Substitutions in a minibinder against a MarR family regulator

A binder at this site had to cover an uneven surface, where strands, a helix and neighbouring loops placed nonpolar side chains close to polar and charged ones. The chemical problem was to gain enough from contact to pay for the water displaced. The target was a DNA-binding MarR family transcriptional regulator from Burkholderiales, and the binder was a 68-residue miniprotein. All structures and effects on binding described here were predicted by computation, and none was measured in a laboratory.

Target sequence: MLPKKPADFDPDDESPESAPLDQQVLLDLVGYNCRRAYITIMPLFEKRMAKFELRPVDFTVLSLLKANPSINQKRLSKAINVSPPNLATLLDRLEQRGLVMRQRNPQDRRSQVLVLTAAGMRMCVKAEKTASELELKATEALSESERAQLIALLQKIFMPDGRTPTP

Starting binder sequence: MDDDMSDEDFEFYAYFFQEGLLAVYRQGLPEAADRLKANFAEHIKDLSPSKKEIAARIMEEYAERARQ

Co-folded model of the target and the binder:
């Protein structure tokens, strides 16, 4: 249903669409609130990352390669919960763009190590800065301490003792 | 190639590139290290003199750390 225009206003219109929805049960659920916050933030992220031609998963891969030099493809696949064939296709595209290099490990011929090129590192640094600035803007209703607390509390749910969560 | 990054931001990314290069060297991957060094040299060749000076320092530090 479209919103009413001034010329179309009916003074008797008390349609249910004008009334606030009762969401109290849902608003008491942590998981629902996390999903609502995610839905609010993610479109802004995607809009700002468009200039880098990076999908969220591409950004995550670049960021992990920056923080974990020479990670092998199997470890990366498990860390981001992407199937090996889908990760291989993703890495092919990043390599075609000159952002990533693959190197066969001479000590373990069954594995490849993944490294960022200079161009990949530069793009990753710029993309991470953009993501951080975006997150600050998207959460500006929170104080700095509230933002830090929210992050810490969310991490307790999936990293309960500071350990890396299982995929 | 246009230089759109501040010297501070360039130094920050170059530090992370150095860590990756050192990790590759220490894993016994000389071909990958050579490819990364060549890639970095090509990436910086058209940058400002101040960024080239930063890059030279970063590569000298890499060489020192690699000898340890």
């Amino acid at each position: 249903m479209l919103p009413k225009k001034p010329a179309d206003f009916d003074p008797d219109d008390e349609s249910p669409e004008s009334a606030p929805l009762d969401q109290q049960v849902l608003l008491d659920l942590v998981g629902y609130n996390c999903r609502r916050a995610y839905i609010t933030i993610m479109p802004l992220f995607e809009k700002r990352m468009a200039k880098f031609e990076l999908r969220p998963v591409d950004f995550t891969v670049l960021s992990l390669l920056k923080a974990n030099p020479s990670i092998n493809q199997k470890r990366l696949s498990k860390a981001i919960n992407v199937s090996p064939p889908n990760l291989a296709t993703l890495l092919d595209r990043l390599e075609q763009r000159g952002l990533v290099m693959r190197q066969r490990n001479p000590q373990d011929r069954r594995s490849q190590v993944l490294v960022l090129t200079a161009a990949g590192m530069r793009m990753c640094v710029k993309a991470e800065k953009t993501a951080s600035e975006l997150e600050l803007k998207a959460t500006e209703a929170l104080s700095e301490s509230e933002r830090a607390q929210l992050i810490a509390l969310l991490q307790k749910i999936f990293m309960p003792d500071g350990r890396t969560p299982t995929p | 190639m246009d230089d759109d990054m501040s010297d501070e931001d360039f130094e920050f990314y170059a530090y992370f590139f150095q860590e990756g290069l050192l990790a590759v060297y220490r894993q016994g991957l000389p071909e990958a290290a050579d490819r990364l060094k060549a890639n970095f040299a090509e990436h910086i060749k058209d940058l400002s003199p101040s960024k080239k000076e930063i890059a030279a320092r970063i590569m000298e530090e890499y060489a020192e750390r690699a000898r340890q």

In the starting model, the binder's N-terminal loop and first helix lay against the target helix bearing M121, R122, V125, K126 and K129. The binder's second helix crossed target strand residues M101, Q103 and V115 and continued to A118. Each round made one substitution in the incumbent, the best design up to that point, and compared the variant with it.

Round 1 made D2V in the binder's N-terminal loop, where the aspartate only grazed target R122. The substitution was predicted to be damaging and was not kept. The variant could not be placed reliably on the target. Losing a negative charge near a basic helix may have mattered, but so faint a contact did little to explain the result.

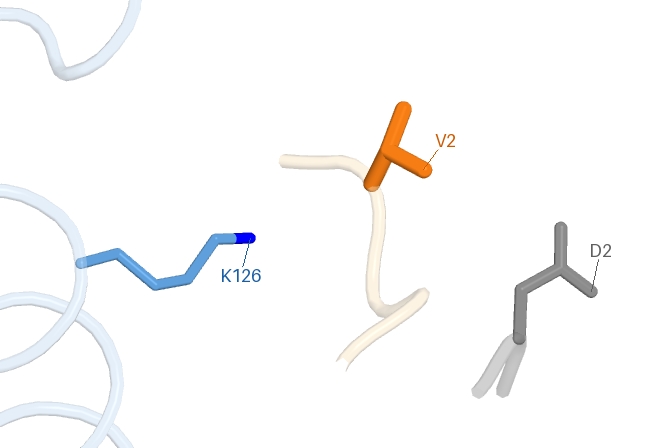
Binder D2V overlaid on the incumbent's pose near target K126, with the old side chain in gray, the new one in orange and target residues in blue. Each close-up shows one of several predicted models, with close polar atoms joined by dashes; some don't hold up in repeat predictions, and the text doesn't count them.

Round 2 tested L29Q in the loop between the binder's first and second helices. The leucine rested against target N105, P106 and V113. This variant scored below the incumbent, and its binding pose was uncertain. Glutamine has a similar reach but ends in a polar amide, which probably made it a poorer partner for proline and valine.

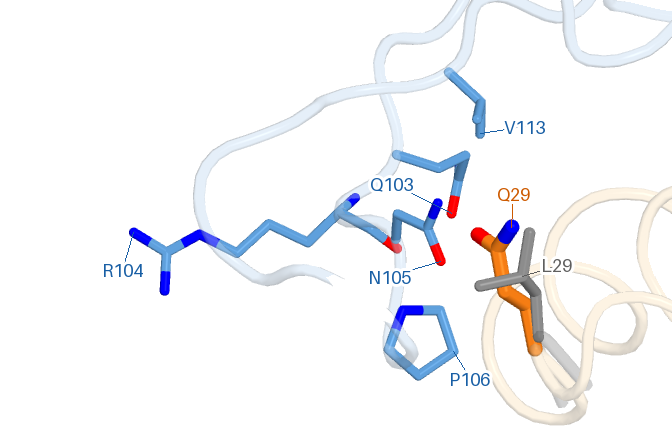
Binder L29Q with target Q103, R104, N105, P106 and V113.

In round 3, N39V replaced an asparagine on the binder's second helix that touched target M101 and T117 and hydrogen bonded to the backbone of A118. Valine was predicted to be damaging here, and the asparagine stayed. No dependable model of the complex emerged. A valine side chain cannot form that hydrogen bond, and its branching is also unfavorable in a helix, so either could have contributed.

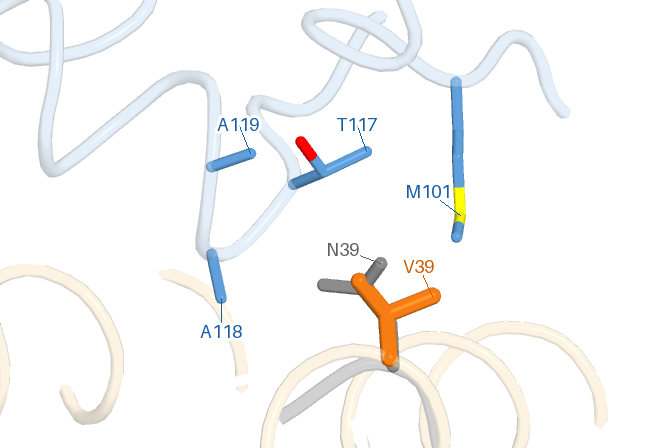
Binder N39V overlaid on the incumbent's pose, with target M101, T117, A118 and A119.

Round 4 introduced A32S, also on the binder's second helix, where the alanine methyl group met target Q103. The serine variant scored below the incumbent and had no well-defined placement. Its hydroxyl may have been shielded from water without finding a partner, and serine also supports a helix less well than alanine does.

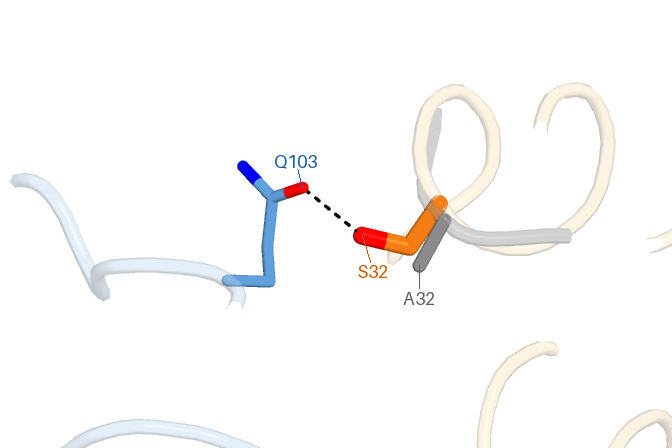
Binder A32S beside target Q103.

Round 5 made G28L in the loop after the binder's first helix. The glycine made only glancing contact with target P106 and Q107. The change was predicted to be damaging and was set aside. With the pose unresolved, the cause remained open, although glycine often allows a turn to adopt backbone angles that are costly for leucine.

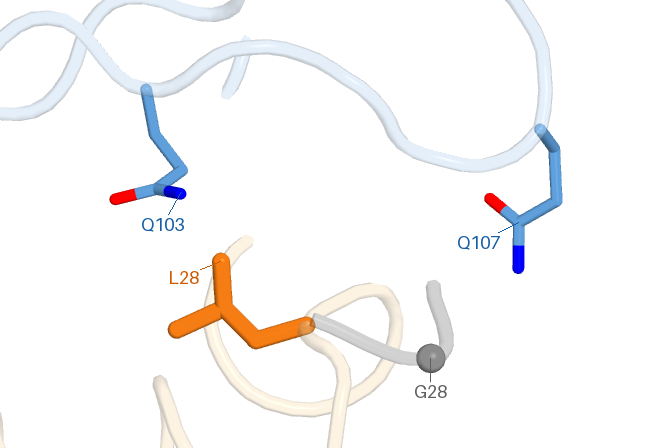
Binder G28L superimposed on the incumbent's pose, near target Q103 and Q107.

Round 6 tried V24H on the binder's first helix, where valine just reached target S70 and V115. The variant scored below the incumbent, which was still the starting design. Its contacts could not be assigned with confidence. One possibility was that the polar imidazole ring was poorly suited to a partly covered position beside target V115.

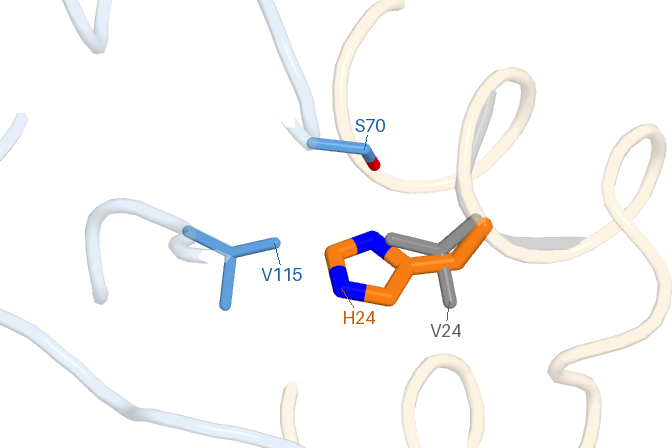
Binder V24H overlaid on the incumbent's pose, with target S70 and V115.

Round 7 returned to the binder alanine lying against target Q103, this time with A32D. Aspartate was predicted to be damaging and was not adopted. The model gave no trustworthy arrangement of the two chains. As with serine, the likely cost was drawing a polar group out of water and against the target's strands, here with a full charge to accommodate.

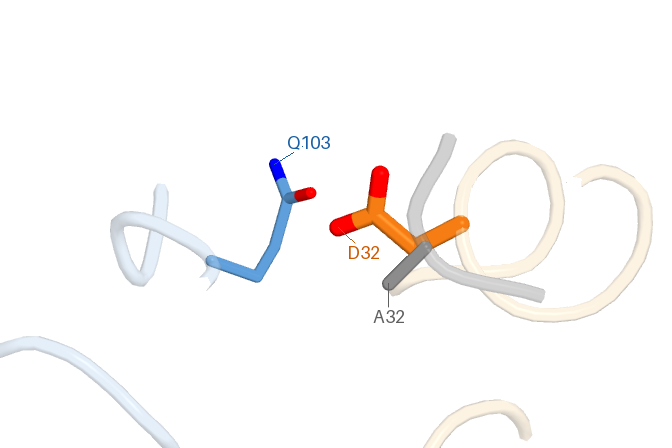
Binder A32D superimposed on the incumbent's pose, beside target Q103.

In round 8, A32I replaced the same binder alanine, whose contact was still with target Q103. The variant scored above the incumbent and took its place. Isoleucine packed against target Q103 and V115, and a backbone hydrogen bond linked it to Q103. Elsewhere, binder A23 came against target P69, while binder L29 lost target N105 and binder H43 lost target R122. A larger nonpolar side chain probably filled space over the strands that alanine left open, a reading consistent with the poorer showing of serine and aspartate.

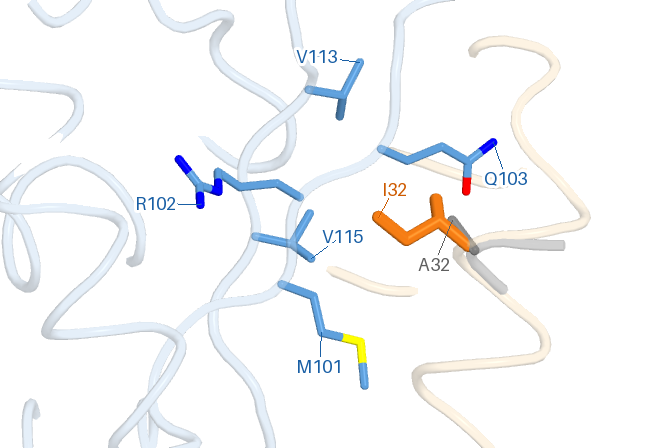
Binder A32I with target M101, R102, Q103, V113 and V115.

Round 9 made F12E on the first helix of the binder, which now carried I32. The phenylalanine had lain against target V125. This substitution was predicted to be strongly advantageous and was carried forward. The glutamate formed a salt bridge with target K129. Binder Y13 also gained a hydrogen bond to the backbone of target A118, and binder F17 exchanged a contact with target T117 for one with M121. Although its valine neighbour made the position look hydrophobic, it lay within reach of a lysine, and a complementary charge apparently served better than an aromatic ring.

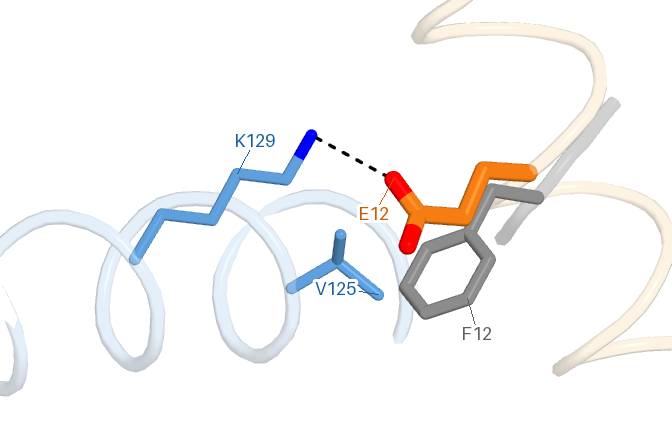
Binder F12E with target V125 and K129.

Round 10 reversed a charge on the binder's second helix with R35E. The arginine lay along target M101 and hydrogen bonded to Q103. The variant scored far below the incumbent and was dropped. No reliable bound pose was obtained. Arginine offers a long aliphatic stem and a hydrogen-bond-donating tip, and the shorter glutamate, whose carboxylate only accepts hydrogen bonds, probably could not fill either role.

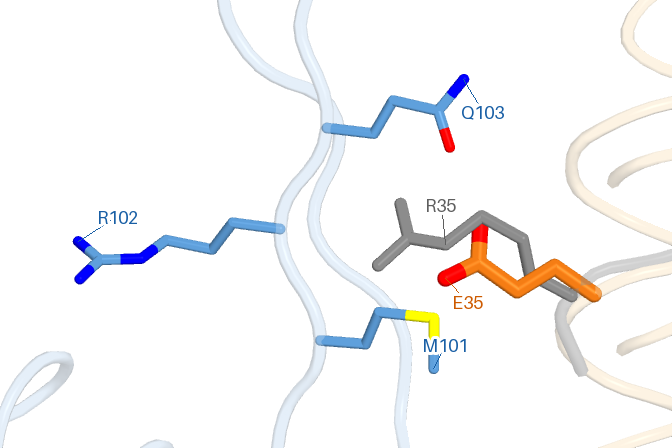
Binder R35E overlaid on the incumbent's pose, with target M101, R102 and Q103.

In round 11, F16A removed a ring from the binder's first helix that touched target K66, M121 and V125. The substitution was predicted to be advantageous, and it joined I32 and E12 in the incumbent. Alanine retained only the contact with target M121, and binder N39 no longer touched target T117. These losses did not explain the improvement. The ring may have been crowded, or alanine may have stabilized the helix.

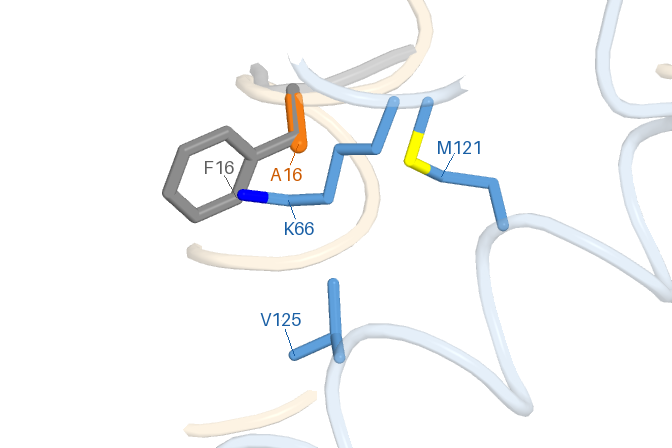
Binder F16A with target K66, M121 and V125.

Round 12 tested Y13F on the binder's first helix. The tyrosine sat against target A118, M121, R122 and V125 and hydrogen bonded to the A118 backbone. Phenylalanine was predicted to be tolerated, with no clear gain, so the incumbent kept tyrosine. The new ring held on to target A118, M121 and R122 but lost V125 and the hydrogen bond, while binder N39 regained target T117. This suggested that ring packing mattered more than the hydroxyl.

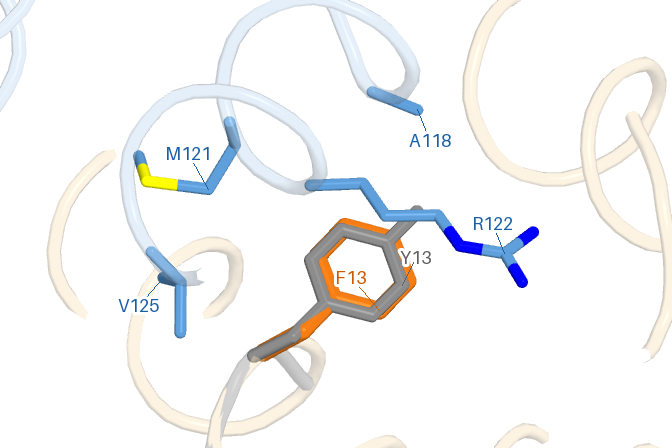
Binder Y13F with target A118, M121, R122 and V125.

Round 13 lengthened an acidic side chain on the binder's first helix with D9E. The aspartate packed against target K129 and formed a salt bridge with it. The variant scored about level with the incumbent and was not retained. Glutamate only brushed that lysine, but binder D4 gained a salt bridge with target R122, and binder L29 touched target V113. These gains may have offset the loss, or binder E12 may already have been a sufficient partner for the lysine.

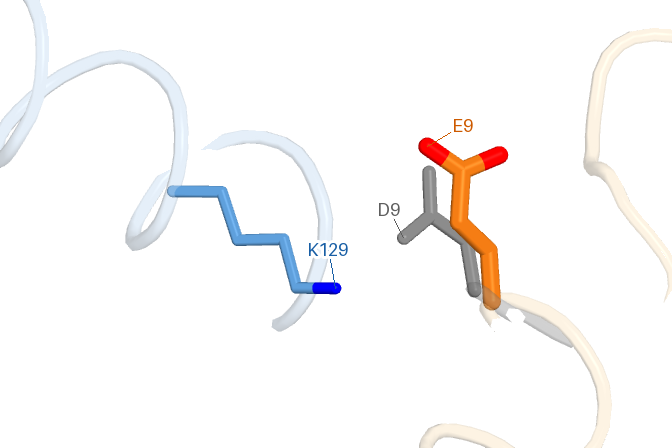
Binder D9E beside target K129.

Round 14 made L36M on the binder's second helix, where leucine covered target M101 and V115. The exchange was predicted to be tolerated and left the incumbent unchanged. Methionine covered the same residues. Binder D4, L29 and N39 picked up contacts with target R122, V113 and T117, respectively, while binder Y13 lost its hydrogen bond and binder A23 lost target P69. A flexible nonpolar side chain of similar size seemed able to do much the same job as leucine.

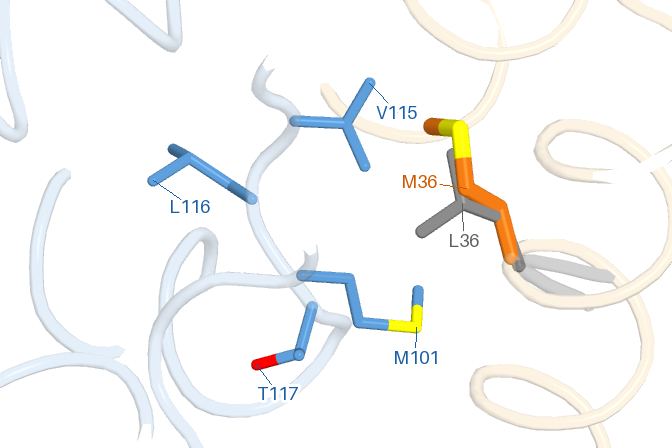
Binder L36M with target M101, V115, L116 and T117.

In round 15, V24W replaced the binder valine that now lay at the fringe of target P69 and V115. Tryptophan scored about the same as valine, which was kept. The indole contacted target P69, S70, V113 and V115, and binder L29, E31 and I32 gained target Q107, P106 and V113, respectively. However, packing was lost between binder Y13 and target A118, binder A16 and target M121, and binder I32 and target Q103. The ring appeared to trade contact in one area for contact in another. Its accommodation also suggested that size alone had not been the difficulty with histidine.

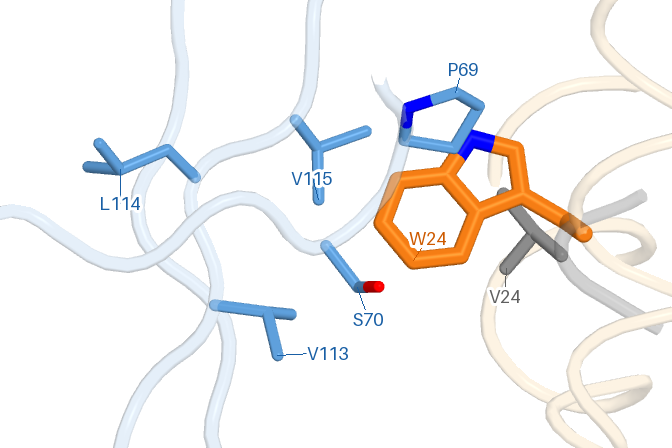
Binder V24W with target P69, S70, V113, L114 and V115.

Round 16 introduced H43R on the binder's second helix, where histidine rested on target A118. Arginine was predicted to be severely damaging and was not kept. The complex was too uncertain to yield new contacts. A plausible cause was the placement of a long, positively charged side chain near target R122, although crowding against the target helix was also possible.

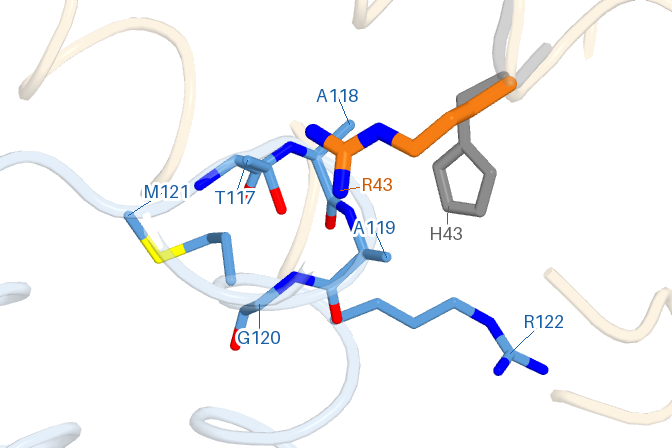
Binder H43R overlaid on the incumbent's pose, with target residues T117 through R122.

Round 17 made I32A, restoring the binder's starting residue at that position. In the incumbent, isoleucine contacted target M101, R102, Q103 and V115 and had a backbone hydrogen bond to Q103. The variant scored below the incumbent, so isoleucine remained. Alanine touched only target Q103 and lacked the hydrogen bond. New contacts from binder D4, L29 and N39 to target R122, V113 and T117, respectively, evidently did not compensate, supporting the inference that nonpolar bulk here still helped alongside binder E12 and A16.

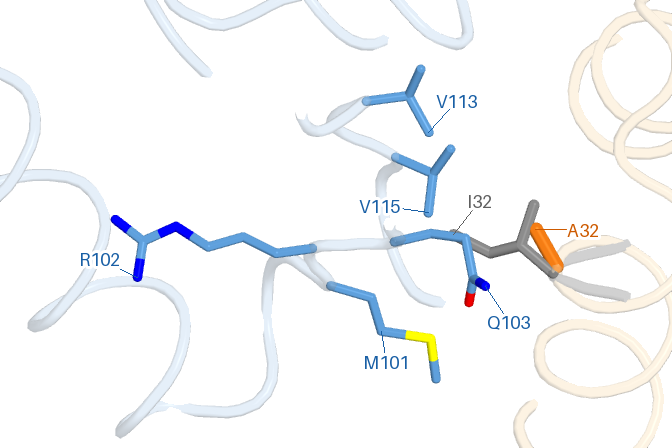
Binder I32A with target M101, R102, Q103, V113 and V115.

The best design overall was the incumbent from round 11, which carried A32I, F12E and F16A. It scored far above the starting design, and its interface was predicted with confidence.

Final binder sequence: MDDDMSDEDFEEYAYAFQEGLLAVYRQGLPEIADRLKANFAEHIKDLSPSKKEIAARIMEEYAERARQ

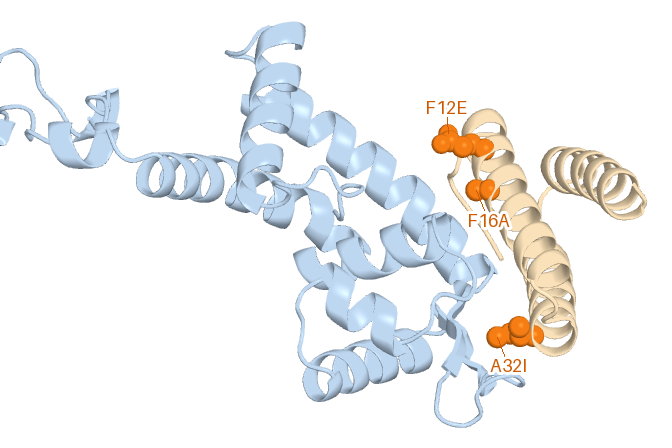
The whole final complex, with the target in pale blue, the binder in pale orange and the side chains that differ from the start as orange spheres.

Taken together, the predictions favored acidic binder residues along the basic part of the target helix. Binder D3 paired with target R122, binder D4 with target K126, and binder D9 and E12 with target K129, and glutamate at position 12 gave the largest predicted gain. Beside these charges, the preferred arrangement had aromatic rings at binder positions 13 and 17 over target A118 and M121, with a small alanine at 16. Either tyrosine or phenylalanine served at 13, while 17 was not varied.

Over the target's strands, the predictions favored substantial nonpolar side chains, with isoleucine at binder position 32 and leucine or methionine at 36 covering target M101 and V115. They also favored keeping binder R35 and N39, which hydrogen bonded to the target backbone, along with binder H43 and the loop residues D2, G28 and L29. On the binder, they disfavored the polar replacements tried at 24, 29 and 32 and phenylalanine at 12 or 16, and the steepest predicted losses came from introducing glutamate at 35 or arginine at 43.